# Recognition of the glycine cleavage system H protein by a helical minibinder

This site on the bacterial glycine cleavage system H protein posed a problem of mixed chemistry. Exposed valines and a tyrosine lay among acidic side chains, beside a loop with accessible backbone groups. Any partner had to cover the nonpolar patches while compensating the polar groups for the water it displaced.

Target sequence: MSTLKFTKDHEWLKIEGNDTAVLGITDYAQNALGDLVYVELPSIGKSVKKGEHFAVVESVKTAAEVYTPVTGEVVAVNDDLSTDPELIKKSLEEGWIAKIKMTNADEMAGLMDQAAYDAFVKTL

Starting binder sequence: EIYAEADRMLEEMERLLREQPEPDAPAEYLLRTFRRVLKRFNQADLRKARKIFKTLQRVKREFKKRVEELRRAAQ

The 75-residue binder met the site with its second and third helices. Each mutant was built on the current lead, the best design up to that point, and compared with it. All structures and binding effects were computed with a model rather than measured.

## Y29H

With Y29H in place, the binder was predicted to roughly match the starting design, which remained the current lead. Tyr29, on helix 2, had hydrogen-bonded to the backbone of target Ser59 and Thr62 and rested against Lys61 and Thr62. Histidine kept the Ser59 bond and the Thr62 packing. Elsewhere, binder Thr33 gained a hydrogen bond to target Glu58, and binder Val37 met target Tyr38. A smaller polar ring seemed an adequate replacement.

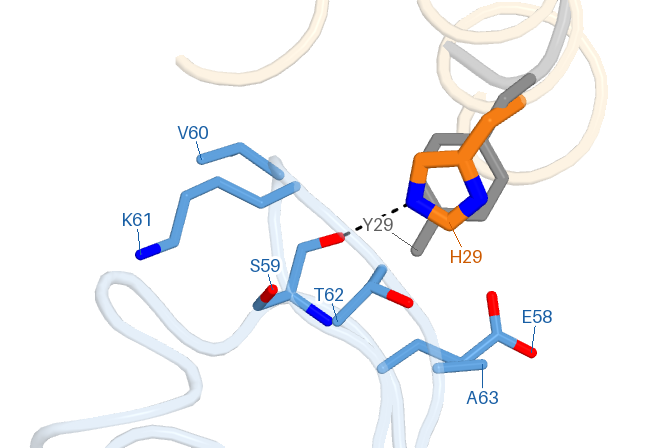
Y29H, with the old side chain in gray, the new one in orange and target residues Glu58 to Ala63 in blue. The close-ups each come from a single predicted structure, whose polar contacts are dashed; the text follows the consensus of the predictions, so the two can differ.

## Y29L

Y29L merited a look because it greatly impaired predicted binding. The model could no longer place the binder reliably, so no new contacts could be assigned. Leucine lacks both a ring and a side-chain hydrogen-bond donor, which probably made it a poor partner for the target backbone.

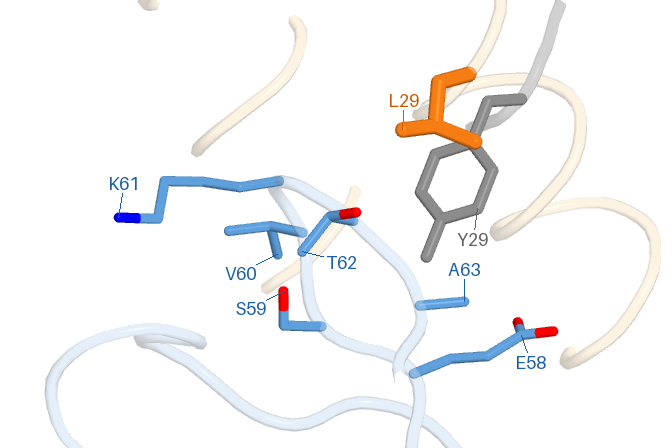
Y29L beside target Ser59, Lys61 and Thr62.

## L30M

The L30M mutant seemed, in the model, to bind less strongly than the current lead. Like leucine, methionine at this helix 2 position touched target Val60. However, binder Tyr29 and Arg40 lost their bonds to the backbone of target Ser59 and Val39, respectively, and binder Arg36 left target Tyr38. The longer side chain may have shifted the seating of the helix.

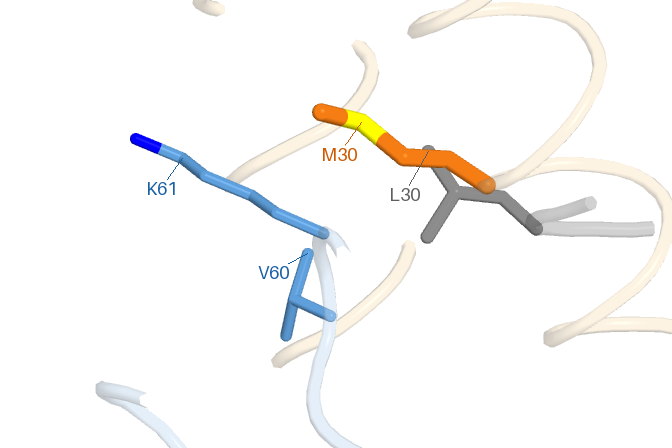
L30M beside target Val60 and Lys61.

## R40M

Relative to the current lead, R40M made the computed interaction weaker. Arg40, on helix 2, had lain against target Tyr38 and Ser82 and hydrogen-bonded to Tyr38 and the Val39 backbone. Methionine preserved only the packing. Binder Val37 gained contact with target Tyr38, while binder Lys51 lost target Thr83, so the cost could not be assigned to the missing hydrogen bonds alone.

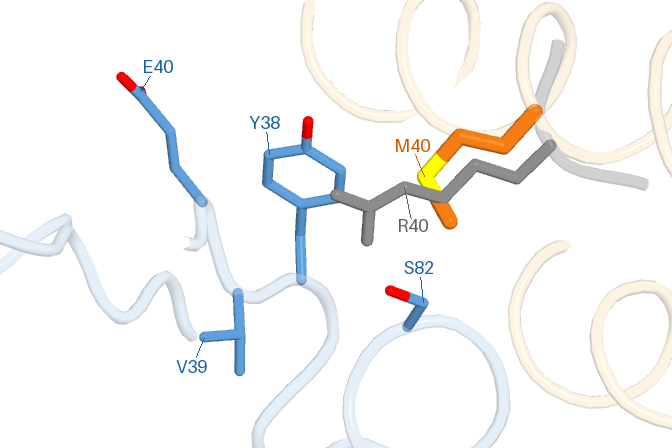
R40M beside target Tyr38, Val39 and Ser82.

## R36Y+T55V

With R36Y+T55V in place, the binder was predicted to fall far short of the current lead, and its position on the target became uncertain. Arg36, on helix 2, had leaned on target Tyr38 and formed salt bridges with Glu40 and Glu58. Thr55, on helix 3, had touched target Val37. Losing a positive charge beside these carboxylates was a plausible cause, although neither substitution was tested alone.

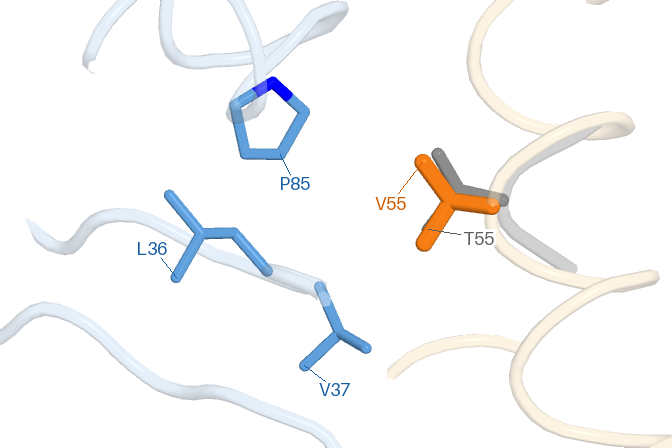
T55V beside target Leu36, Val37 and Pro85.

## R36K

R36K deserved attention because it greatly improved predicted binding, and this mutant became the current lead. Lysine retained the contact with target Tyr38 and the salt bridge to Glu58 but gave up the bridge to Glu40. Binder Val37 also reached target Tyr38, as it had in earlier mutants that brought no benefit. The compact ammonium group may have fitted better than a broad guanidinium, but the contacts did not explain the size of the gain.

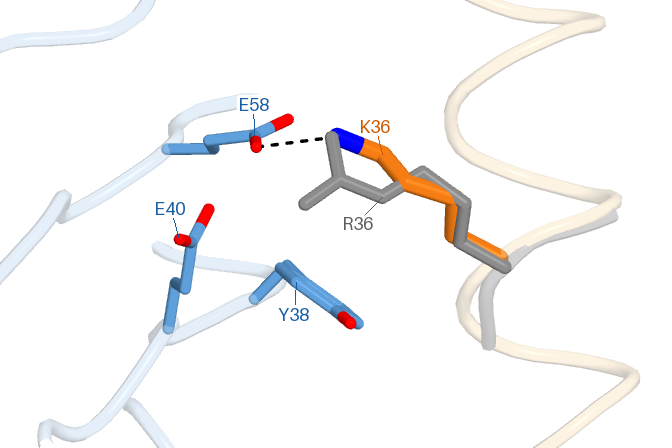
R36K beside target Tyr38, Glu40 and Glu58.

## R40L

The R40L mutant appeared, by computation, to bind about as strongly as the current lead, and it was not carried forward. Leucine stayed against target Tyr38 and Ser82 without arginine's hydrogen bonds, and binder Arg58 lost contact with target Asp35. Those bonds therefore seemed dispensable in this background. Why leucine was tolerated when methionine had not been was unclear from their similar contacts.

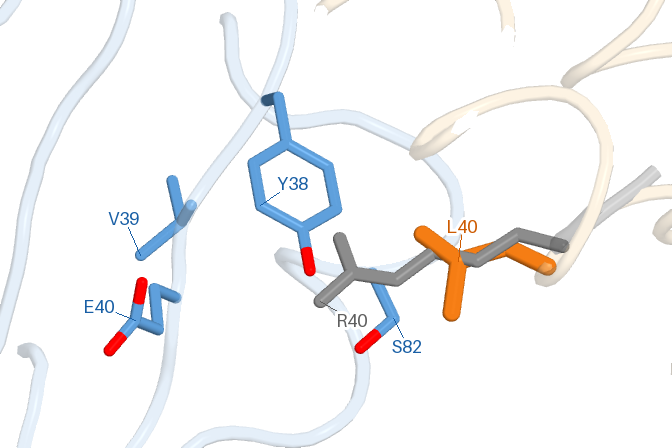
R40L beside target Tyr38, Val39 and Ser82.

## Y29M

Compared with the current lead, Y29M weakened the modelled interaction. Methionine touched only target Lys61, giving up tyrosine's backbone hydrogen bonds and its contact with Thr62. As with leucine at this position, a nonpolar chain apparently could not stand in for a polar ring.

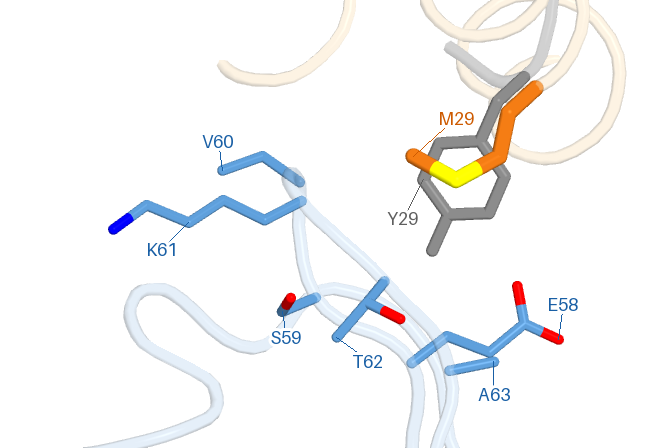
Y29M beside target Ser59, Lys61 and Thr62.

## Y29R+K36F

Carrying Y29R+K36F, the binder was expected to underperform the current lead by a wide margin. No dependable bound arrangement emerged. The mutant had lost both the ring beside target Ser59 and Thr62 and the lysine paired with target Glu58, and either loss could have been responsible.

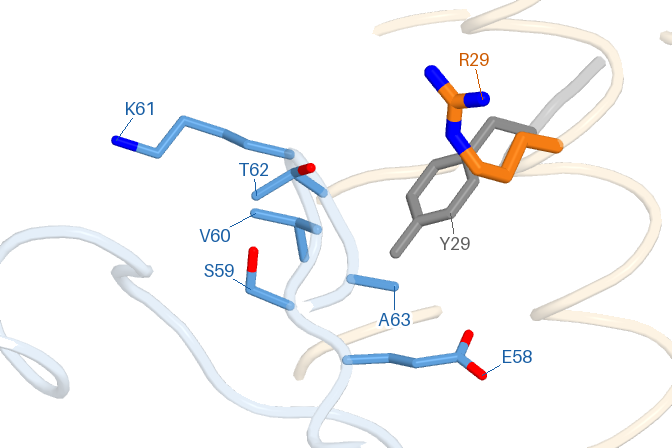
Y29R, laid onto the earlier design's pose, beside target Glu58 to Ala63.

## L30Y+R40Y

L30Y+R40Y was of interest because it sharply reduced predicted binding. The model did not settle on a complex. Bulky rings had replaced both the leucine against target Val60 and the arginine against target Tyr38 and Ser82. Crowding along helix 2 was possible, but the two effects could not be separated.

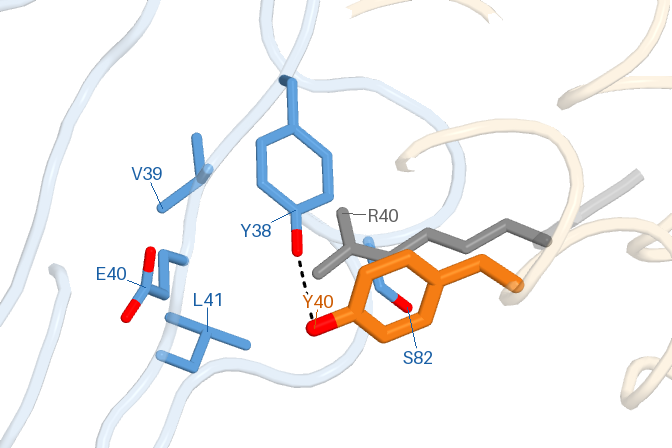
R40Y beside target Tyr38 to Leu41 and Ser82.

## K48T+E62L

In the model, the K48T+E62L mutant seemed to bind far less strongly than the current lead, and its contacts could not be resolved. On helix 3, Lys48 had touched target Thr83, while Glu62 had lain against target Val60, near the like charge of Asp35. Any relief of that repulsion was apparently outweighed by the cost of one or both substitutions.

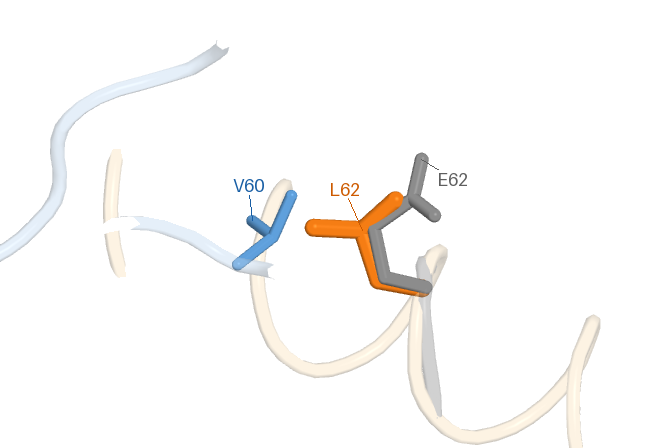
E62L, laid onto the earlier design's pose, beside target Val60.

## P26H+I52M

Relative to the current lead, P26H+I52M made the predicted interaction stronger, and both substitutions were carried forward. Pro26, on helix 2, had made no lasting contact, whereas histidine hydrogen-bonded to the backbone of target Val60 and touched Lys61. Met52, on helix 3, met target Thr83 as isoleucine had. Binder Tyr29 traded its contact with target Lys61 for one with Glu58. The new backbone bond offered a reasonable explanation, but neither substitution could be credited alone.

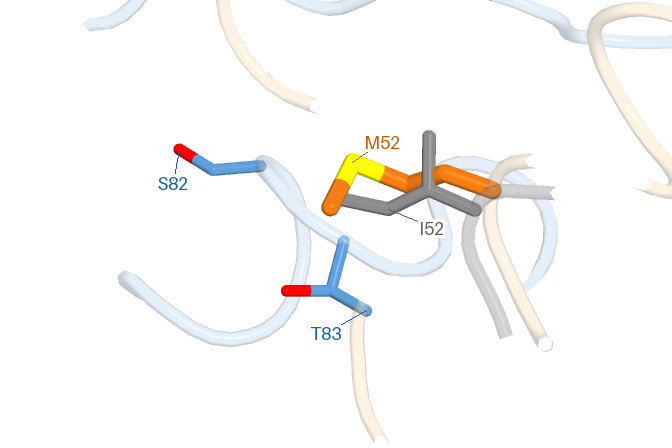
I52M beside target Ser82 and Thr83.

## R40Y+M52L

With R40Y+M52L in place, the binder was computed to trail the current lead badly, and it could not be positioned with confidence. Arg40 and Met52 had covered neighbouring ground, including target Tyr38, Ser82 and Thr83. Tyrosine at position 40 had again accompanied a large loss, which cast suspicion on it without isolating it.

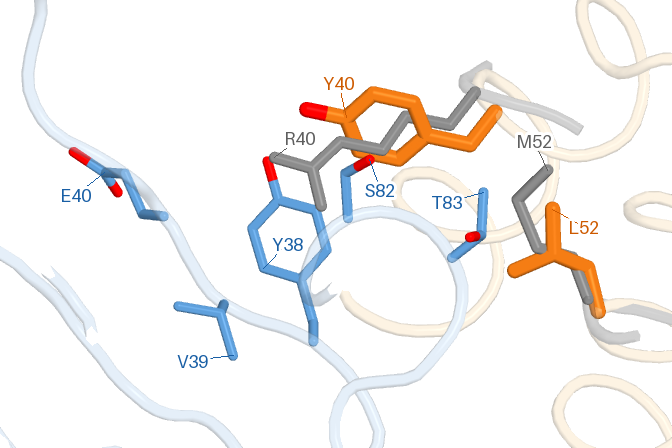
R40Y+M52L beside target Tyr38, Ser82 and Thr83.

## K36G

K36G merited a look because it severely impaired modelled binding, leaving no well-defined complex. Glycine removed the side chain that had lain against target Tyr38 and paired with Glu58. It also tends to destabilize helices, so both contact and local structure may have suffered.

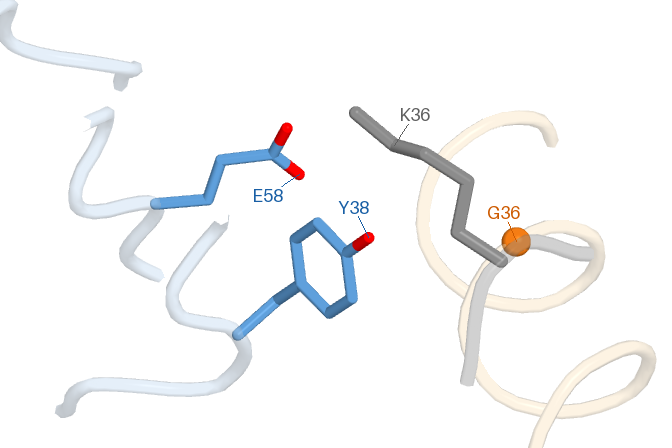
K36G beside target Tyr38 and Glu58.

## Y29K+M52Y

The Y29K+M52Y mutant appeared in the prediction to bind far less strongly than the current lead. Lys29 formed a salt bridge with target Glu58 and kept the Ser59 backbone bond, but lost the bond to Thr62. Tyr52 touched target Ser82 as well as Thr83.

Elsewhere, binder His26 parted from target Lys61, and binder Thr33 from target Val37. Binder Arg58 exchanged its contact with target Asp35 for a bond to the Leu36 backbone. The new contacts apparently did not repay the disturbed packing, whichever substitution caused it.

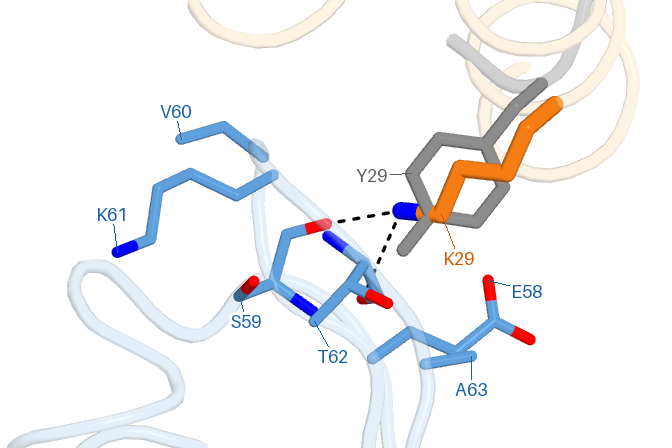
Y29K beside target Glu58, Ser59 and Thr62.

## R58K

Compared with the current lead, R58K strengthened the computed interaction, and the substitution was kept. Lysine at this helix 3 position lay against target Asp35 and Val60, just as arginine had. A slimmer cation may have suited this partly acidic, partly nonpolar spot, but the unchanged contacts gave no explanation.

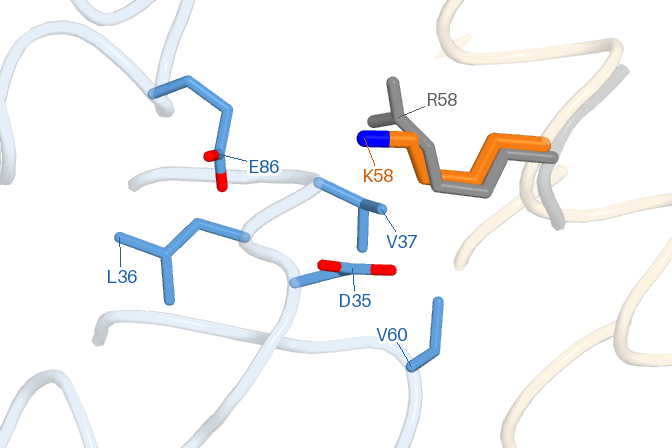
R58K beside target Asp35, Leu36 and Val60.

## T33R

With T33R in place, the binder was predicted to lag far behind the current lead. Thr33, on helix 2, had touched target Val37 and hydrogen-bonded to Glu58. Arginine retained both partners and formed a salt bridge with Glu58, while binder Glu62 came close to the like charge of target Asp35. This central position probably had little room for a long side chain, and binder Lys36 already supplied a countercharge for Glu58.

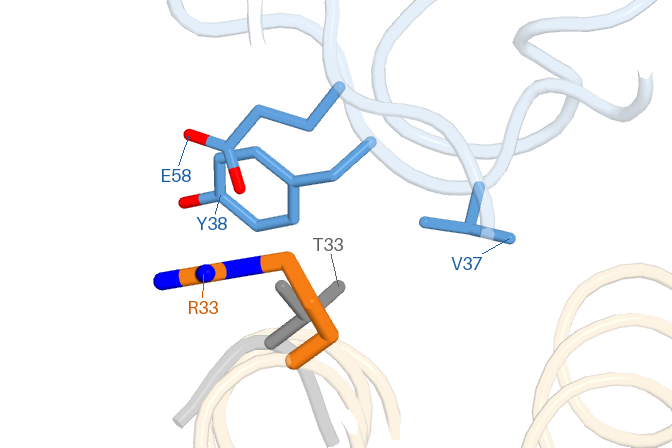
T33R beside target Val37, Tyr38 and Glu58.

## T55M

T55M was of interest because it greatly weakened predicted binding. Methionine still touched target Val37, but binder Thr33 lost its own contact with that valine, and binder Lys51 left target Thr83. The larger side chain may have propped the helices away from the surface.

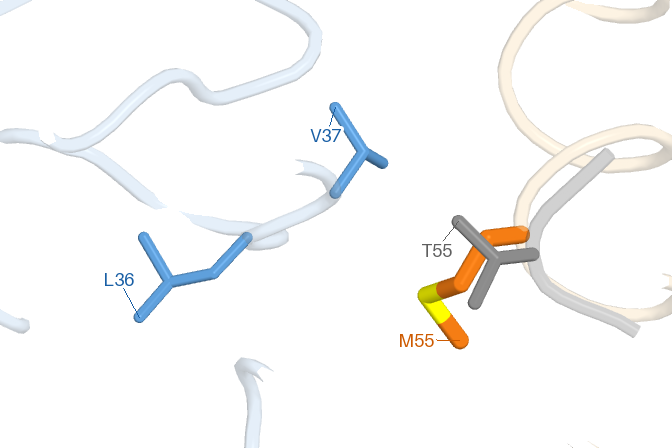
T55M beside target Leu36 and Val37.

## P26H+R36K+I52M+R58K

The best design combined these four substitutions. It was predicted to bind far more strongly than the starting design, through a confidently modelled interface.

Final binder sequence: EIYAEADRMLEEMERLLREQPEPDAHAEYLLRTFRKVLKRFNQADLRKARKMFKTLQKVKREFKKRVEELRRAAQ

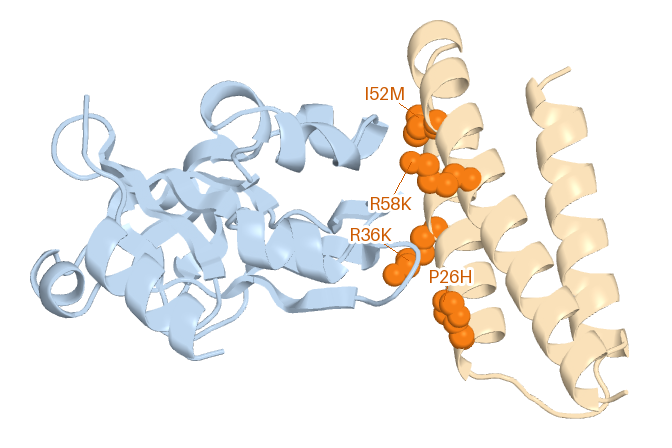
The final complex, with the target in pale blue, the binder in pale orange and the side chains of P26H+R36K+I52M+R58K as orange spheres.

## What the site asked of a binder

On helix 2, the predictions favored a hydrogen-bonding ring at position 29, tyrosine or histidine, facing the target backbone around Ser59. They also favored lysine at 36, against target Tyr38 and Glu58, and leucine at 30, against target Val60. Position 40 accepted arginine or leucine beside target Tyr38 and Ser82. Histidine at 26, bonded to the target loop, was favored together with methionine at 52 on helix 3.

Target Val37 was best covered by small side chains, with threonine at binder positions 33 and 55, and lysine was preferred to arginine at binder position 58. Along helix 3, Lys48 and Lys51 lay against target Thr83, with Lys51 also pairing with target Asp84, while binder Val59 and Glu62 covered target Val37 and Val60, respectively.

The predictions disfavored aliphatic residues at 29, methionine at 30 or 40, glycine at 36 and long side chains at 33 or 55. Aromatic residues at 30, 36, 40 or 52, cations at 29 and changes at 48 and 62 were suspect only from paired substitutions. Despite the acidity of the site, an added salt bridge was no guarantee of improvement, and the model generally preferred side chains that left the neighbouring contacts in place.